The surface covered by this antibody Fv was a patch of loops and adjoining strands on a putative DNA-binding protein of the MmcQ/YjbR family from Actinomycetes. It offered aromatic rings and prolines alongside polar, acidic and basic side chains. The structures were all modelled, so every effect on binding described here is a prediction rather than a measurement.

Target sequence: MLSGEQLQQIARRTADSPPGVSNGRPFTQTLDVYKVTDKVFLIVTDDPDELVITVKAEPDHGSALRREHPTITRGRYPDKDHWVSVGAGSGIGEDLIEDLVEGSYQRVRDALPRKEQPDST

Starting Fv: VH: EVQLVQSGAEVKKPGSSVKVSCKASGGDTSIKILSWVRQAPGQGLEWMGGIFDNLGMLNYAQKFQGRVTITADESTSTAYMELSSLRSEDTAVYYCARAASEDNALLLESWGQGTLVTVSS VL: NFMLTQPHSVSESPGKTVTISCTRSSGSIRKGYVYWYQQRPGSAPTTVIYRNSNRPSGVPDRFSGSIDSSSNSASLTISGLKTEDEADYYCQSLDYRSFRYVFGGGTKLTVL

Backbone model:
Amino acid sequence: MLSGEQLQQIARRTADSPPGVSNGRPFTQTLDVYKVTDKVFLIVTDDPDELVITVKAEPDHGSALRREHPTITRGRYPDKDHWVSVGAGSGIGEDLIEDLVEGSYQRVRDALPRKEQPDST
Amino acid sequence: EVQLVQSGAEVKKPGSSVKVSCKASGGDTSIKILSWVRQAPGQGLEWMGGIFDNLGMLNYAQKFQGRVTITADESTSTAYMELSSLRSEDTAVYYCARAASEDNALLLESWGQGTLVTVSS
Amino acid sequence: NFMLTQPHSVSESPGKTVTISCTRSSGSIRKGYVYWYQQRPGSAPTTVIYRNSNRPSGVPDRFSGSIDSSSNSASLTISGLKTEDEADYYCQSLDYRSFRYVFGGGTKLTVL
Repeated sequence: MLSGEQLQQIARRTADSPPGVSNGRPFTQTLDVYKVTDKVFLIVTDDPDELVITVKAEPDHGSALRREHPTITRGRYPDKDHWVSVGAGSGIGEDLIEDLVEGSYQRVRDALPRKEQPDST
Repeated sequence: EVQLVQSGAEVKKPGSSVKVSCKASGGDTSIKILSWVRQAPGQGLEWMGGIFDNLGMLNYAQKFQGRVTITADESTSTAYMELSSLRSEDTAVYYCARAASEDNALLLESWGQGTLVTVSS
Repeated sequence: NFMLTQPHSVSESPGKTVTISCTRSSGSIRKGYVYWYQQRPGSAPTTVIYRNSNRPSGVPDRFSGSIDSSSNSASLTISGLKTEDEADYYCQSLDYRSFRYVFGGGTKLTVL
């Protein structure tokens, strides 16, 4: 079973791989925010009491994840149906984290105007 | 330099609604991160809600959830705040304020001149 | 959400130093950046400190901000007070769990 720190490291590595990604802490020291162009697709919560990641997911997919995994909850922010927060737990493995982060990146990228999308020539 | 110009003062009856506009002009007129803040006579600043374009969302203070609607029209560089079911306690100056950048989202660098809304029977 | 508590008023003589406190009611003050705003009567607020201790361009260096974890508070310190510093001062932070901004109640600074 991955620790909260380990799941966050996997998420960060996965988020840094595709083009057009930057990160920073525009809101608070506690939230490391990953963006494609200017849109957020991953939030890493650096709170020792609550080591989670938050990503965008299709509402039906998010619902299925929450039913299967007790440590996956609705995202903390408005638009809770399109975001999930993921903490350490049974069944929360590296492949799942990679898939969620990659999926969130692709979903956010694809919603950008075409001229703003990385590698969209 | 950007300038935020708000609509003029309004007098409203209890139970009605008010819609205040905030137009960006001058420099960069895009509405990326913009907040509405009110101030009742002799009272402090109170955040009502805002636009977080980098998250693709709007967020509202819990106190105003269900009564406030914030919108923006990028083609006219104008944001709007509508407050419904008005009561005398809603008498206040309403400010719009835009963040300096998406990298410093809490720095409300540009403020409108304020719009006085008076609610009286 | 948490609250930010400020003294209602402070006063001090020109040339002296004043400190305005901003105490967070729950959760660590370090879990959110603290911003400070100055507001003169009839005017919109302007920023004097951002991200705990930074000054925007044009703000004199006699304005400073700090964080104290032991008292769970932020402070705005104004040295070399001038009569033009007479204003209301507000602290502000973000509740990162709800993405909601929180303002302190404000402090009226009188320069005698």

Binder residues carry H: or L: for the heavy or light chain, and unprefixed residues belong to the target. Numbering runs sequentially along each chain.

The first candidate carried H:L106V in CDR-H3, where the leucine only grazed Pro26 and Phe27. Predicted affinity was higher, and this became the incumbent, the design to beat. The valine packed against Phe27, while H:Glu102 gained a salt bridge to Lys35 and L:Leu94 reached Thr28. The shorter side chain probably fitted better beside the ring.

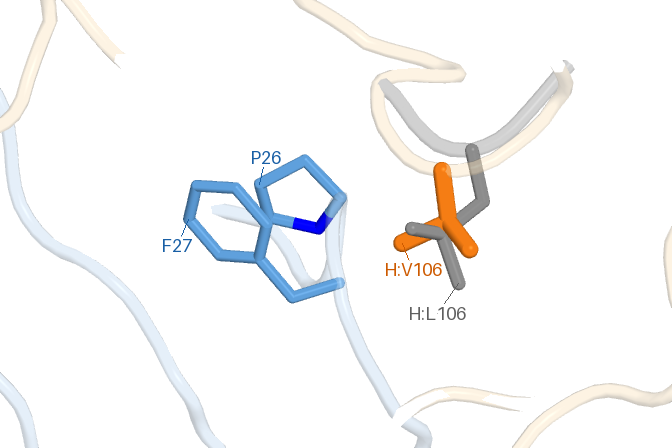
H:L106V beside Pro26 and Phe27, with the old side chain in gray, the new one in orange and target residues in blue. The close-ups each come from a single predicted structure, whose polar contacts are dashed; the discussion ignores those that don't recur across predictions.

L:Y96L/L:F99I replaced two aromatics in CDR-L3. L:Tyr96 had lain against Thr30, Leu31 and Thr45 and hydrogen-bonded to Asp47, and L:Phe99 had touched Phe27 and Tyr77. The calculation strongly disfavored the pair. The leucine found Phe27, Thr28 and Leu31, but the isoleucine met only Pro78, and H:Ala105 lost its hold on Pro26 and Phe27. Either replacement could have been responsible.

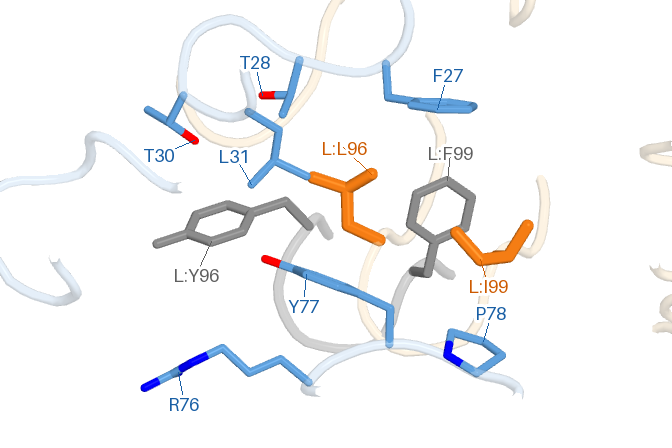
L:Y96L/L:F99I among target residues including Phe27, Leu31, Tyr77 and Pro78.

H:V106I/L:L94I altered two side chains resting on Phe27, the light-chain leucine also touching Thr28. Predicted affinity came out lower. H:Ile106 kept its contact with the ring, whereas L:Ile94 scarcely reached it. That suggested a cost to moving the branch point at L:94, though neither replacement was tested alone.

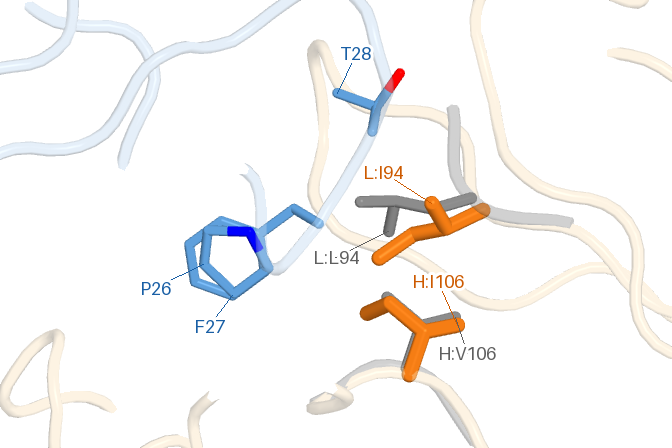
H:V106I/L:L94I with Pro26, Phe27 and Thr28.

Next came H:N104I/L:F99V, replacing a CDR-H3 asparagine that brushed Pro26 and the phenylalanine spanning Phe27 and Tyr77. This candidate was disfavored by the calculation. H:Ile104 made no lasting contact, L:Val99 retained only Tyr77, and the main-chain hydrogen bond between H:Ala105 and Pro26 disappeared. Valine was probably too short to span both target rings.

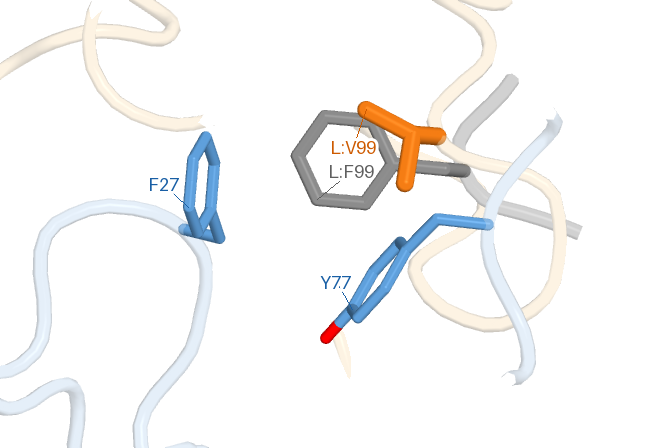
L:F99V with Phe27 and Tyr77.

In H:D53S/L:N52D, the original CDR-H2 aspartate had held Lys39 through a salt bridge and a backbone hydrogen bond, while the CDR-L2 asparagine had hardly met Gln29. Predicted affinity was essentially unchanged, and the incumbent stayed. The serine kept only the backbone bond, and L:Asp52 remained peripheral. The salt bridge seemed to be worth little, as is common for charge pairs exposed to water.

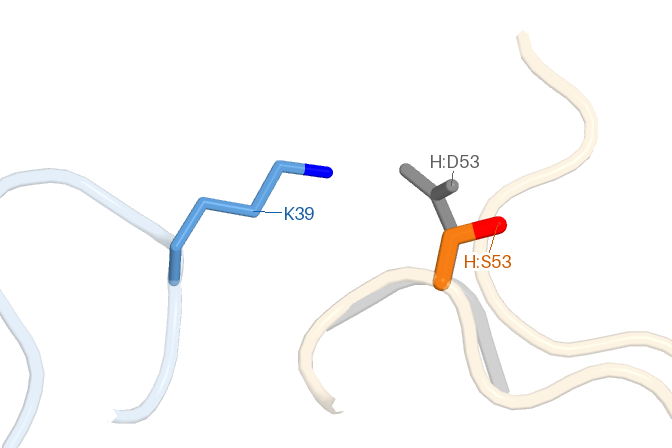
H:D53S next to Lys39.

L:Y33H/L:Y96W exchanged two tyrosines. L:Tyr33, in CDR-L1, had covered Phe27, Thr28 and Gln29 and bonded to the Arg25 backbone; L:Tyr96 had contacted Thr30, Leu31, Thr45 and Asp47. The result was lower predicted affinity. The histidine engaged Gln29 alone, and the tryptophan lay against Thr28, Leu31, Thr45 and Arg76 without the Asp47 hydrogen bond. Its larger ring apparently did not make up for these losses.

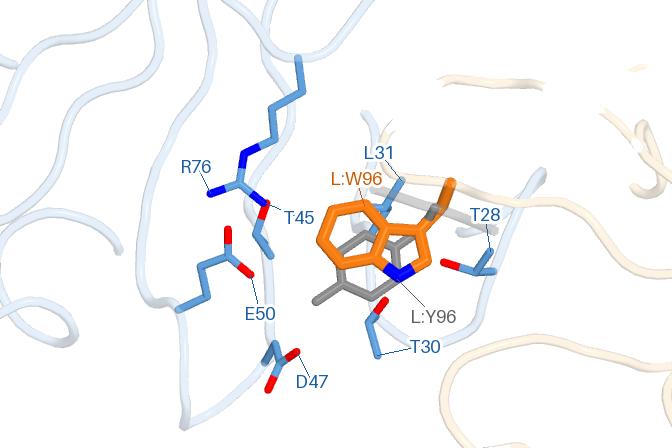
L:Y96W among target residues including Thr28, Leu31, Thr45, Asp47 and Arg76.

H:N54I changed a CDR-H2 residue whose main chain paired with that of Val40. The calculation had no real preference, so the asparagine was retained. Isoleucine preserved the hydrogen bond and added packing against Phe27, Lys35 and Val40, which suggested that the backbone mattered more here than extra side-chain contact.

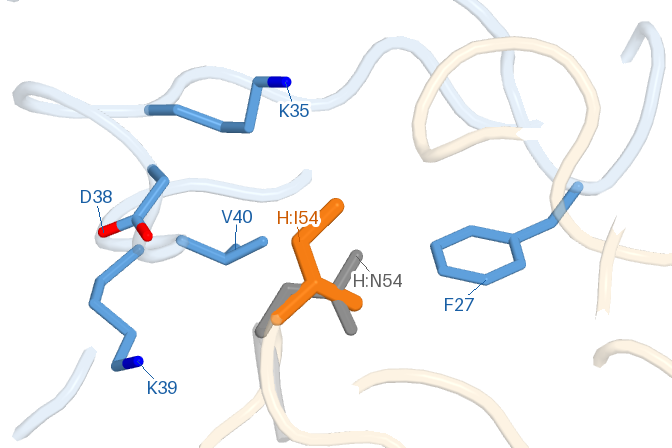
H:N54I with Phe27, Lys35, Asp38, Lys39 and Val40.

H:L58I/L:S98T involved a CDR-H2 leucine in glancing contact with Pro78 and a CDR-L3 serine with no consistent target partner. The pair was favored by the calculation, and both replacements joined the incumbent. Neither new residue engaged the target any more closely, so the contacts did not explain the gain. Beta-branching may have steadied one loop or both.

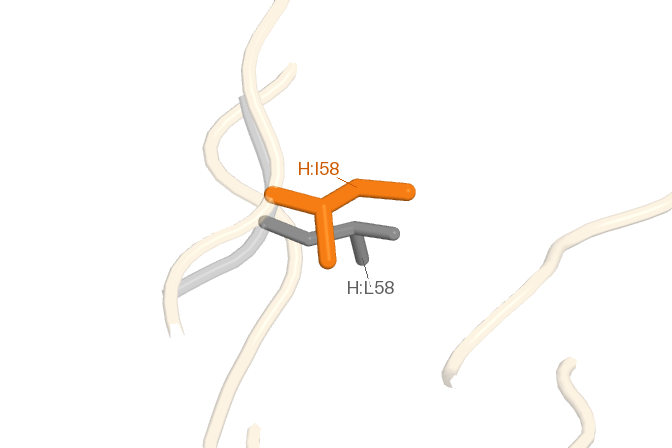
H:L58I, with no target residue near enough to be drawn.

L:F99S removed the ring that lay against Phe27 and Tyr77. Predicted affinity was much lower. Serine merely skimmed Tyr77 and Pro78, and other contacts went too, including the bond from L:Tyr33 to Arg25. As a single replacement, this gave the clearest evidence that L:99 needed a large hydrophobic side chain.

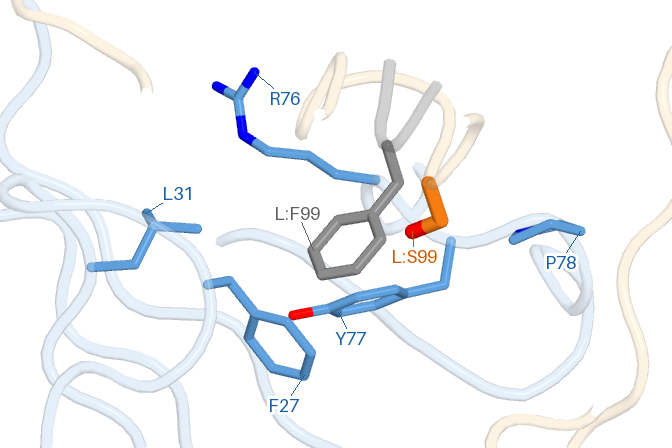
L:F99S with Phe27, Leu31, Arg76, Tyr77 and Pro78.

L:Y33H was then tried alone, replacing the tyrosine that touched Arg25, Phe27, Thr28 and Gln29. The calculation disfavored it. Histidine again packed and hydrogen-bonded only with Gln29, presumably because the smaller ring could neither cover Phe27 nor reach the Arg25 backbone.

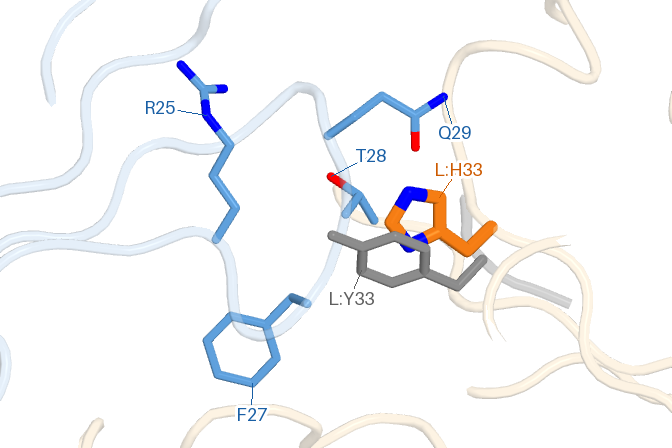
L:Y33H beside Arg25, Phe27, Thr28 and Gln29.

H:M57G/L:Y96D replaced a CDR-H2 methionine lying on Tyr77 and Pro78, together with the tyrosine that contacted Thr30, Leu31, Thr45 and Asp47. Predicted affinity was much higher, making this the new incumbent. The glycine made little contact itself, but H:Phe52 and H:Leu55 now packed against Pro78, and the H:Leu55 backbone bonded to Lys56. L:Asp96 touched Leu31 and hydrogen-bonded to Thr30 and, through its backbone, to Arg76, although it sat near the like charge of Asp47. Removing the methionine may have let CDR-H2 settle closer, but the credit could not be divided between the two replacements.

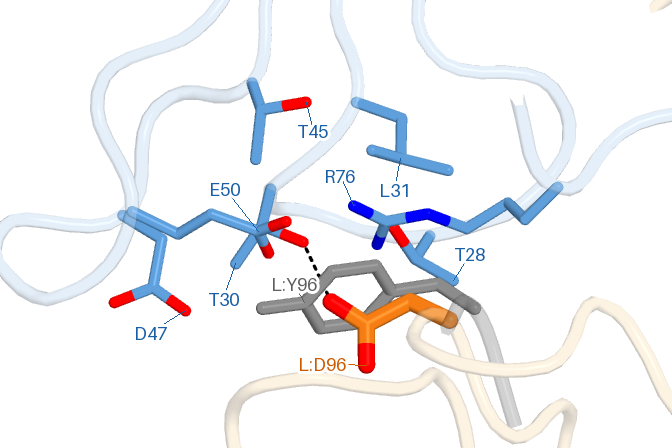
L:Y96D among target residues including Thr30, Leu31, Asp47 and Arg76.

L:R97Q neutralized a CDR-L3 arginine that formed salt bridges with Asp47 and Glu50. Predicted affinity stayed about level, and the arginine was kept. Glutamine hydrogen-bonded to Glu50, while L:Asp96 lost its bond to Thr30. A neutral polar group seemed adequate beside this acidic loop.

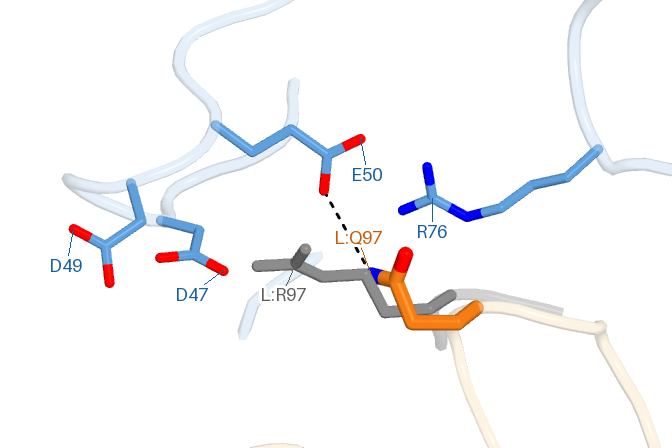
L:R97Q with Asp47, Asp49, Glu50 and Arg76.

H:N54D/L:F99I changed the asparagine paired with the Val40 backbone and the phenylalanine that by now touched Phe27, Tyr77 and Pro78. It was heavily disfavored by the calculation. The aspartate kept the backbone bond and gained a salt bridge to Lys35, but the isoleucine lost Pro78, as did H:Phe52, and H:Leu55 let go of Lys56 and Trp83. The earlier variants made L:99 the likelier cause, without excluding the aspartate.

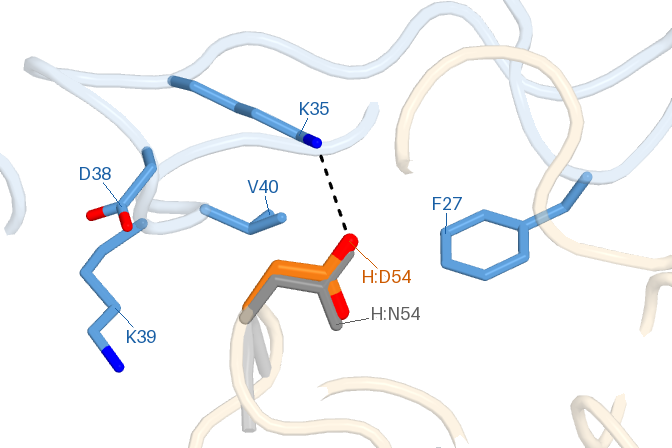
H:N54D with Phe27, Lys35, Asp38, Lys39 and Val40.

With H:V106W, the valine resting on Phe27 became a tryptophan. Predicted affinity was far lower. The new residue packed against Phe27 and bonded to its backbone, yet the backbone hydrogen bonds from H:Ala105 to Pro26, H:Leu55 to Lys56 and L:Asp96 to Arg76 all vanished. Its bulk probably shifted the way the Fv sat on the target.

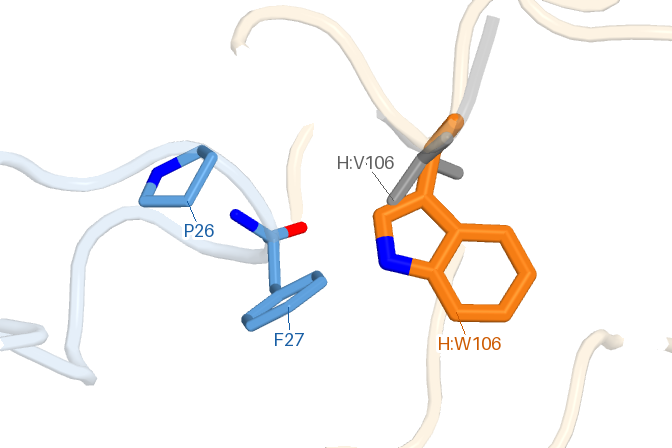
H:V106W beside Pro26 and Phe27.

H:V106L/L:R30Y replaced that same valine on Phe27 and a CDR-L1 arginine whose backbone bonded to Gln29. The calculation favored the incumbent over this pair. Leucine still touched Phe27 and tyrosine kept the backbone bond, leaving no obvious structural cause, though the result agreed with the earlier preference for valine at H:106.

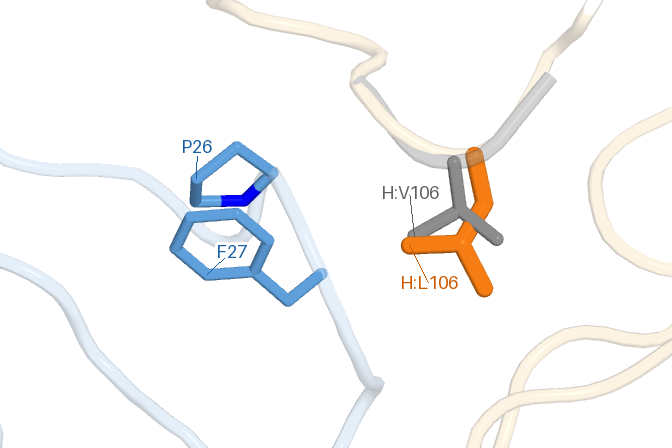
H:V106L beside Pro26 and Phe27.

H:F52D/H:L55K introduced charges in CDR-H2, where H:Phe52 had rested on Pro78 and H:Leu55 on Phe27, Val40, Pro78 and Trp83. This candidate had much lower predicted affinity. The aspartate only brushed Tyr77 and Pro78, the lysine found no stable partner, and H:Asp103 lost its salt bridge to Lys35. Charged groups are costly to strip of water and likely suited this nonpolar patch poorly.

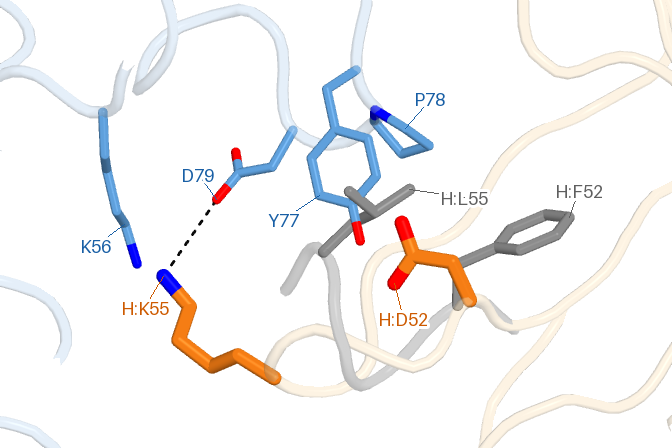
H:F52D/H:L55K with Lys56, Tyr77, Pro78 and Asp79, the old binder superimposed on the new pose.

H:D53E lengthened the acidic side chain paired with Lys39. Predicted affinity hardly moved, and the incumbent stood. Glutamate lost the salt bridge and made only marginal contact with the lysine, again implying that this charge pair contributed little.

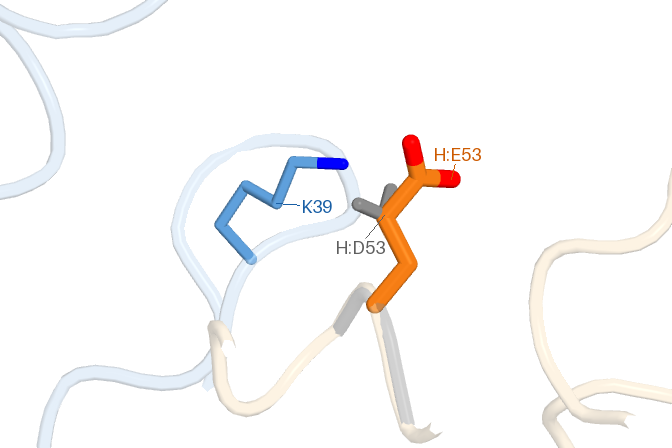
H:D53E next to Lys39.

The best design of the series therefore carried H:M57G/H:L58I/H:L106V/L:Y96D/L:S98T. Its predicted affinity was much higher than that of the starting Fv, and its interface was modelled with confidence.

Final Fv: VH: EVQLVQSGAEVKKPGSSVKVSCKASGGDTSIKILSWVRQAPGQGLEWMGGIFDNLGGINYAQKFQGRVTITADESTSTAYMELSSLRSEDTAVYYCARAASEDNAVLLESWGQGTLVTVSS VL: NFMLTQPHSVSESPGKTVTISCTRSSGSIRKGYVYWYQQRPGSAPTTVIYRNSNRPSGVPDRFSGSIDSSSNSASLTISGLKTEDEADYYCQSLDDRTFRYVFGGGTKLTVL

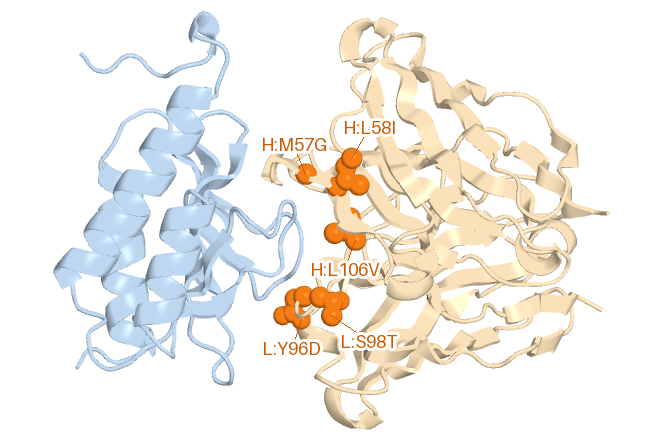
The final complex, with the target in pale blue, the binder in pale orange and side chains that differ from the start as orange spheres.

Above all, the predictions favored well-fitted hydrophobic packing around Phe27, Tyr77 and Pro78. They preferred phenylalanine at L:99 to span all three, tyrosine at L:33 to cover Phe27 and reach the Arg25 backbone, and a compact valine at H:106. Paired replacements also supported keeping H:Phe52, H:Leu55 and L:Leu94. Main-chain hydrogen bonds from H:Ala105 to Pro26 and H:Asn54 to Val40 framed this core. Glycine at H:57 with aspartate at L:96 was favored as a pair, as was isoleucine at H:58 with threonine at L:98.

The calculation was largely indifferent to the salt bridges made by H:Asp53 and L:Arg97, where other polar side chains served about as well. What it argued against was shrinking the aromatics at L:33 and L:99, adding bulk at H:106, and putting charges in place of the hydrophobic pair at H:52 and H:55.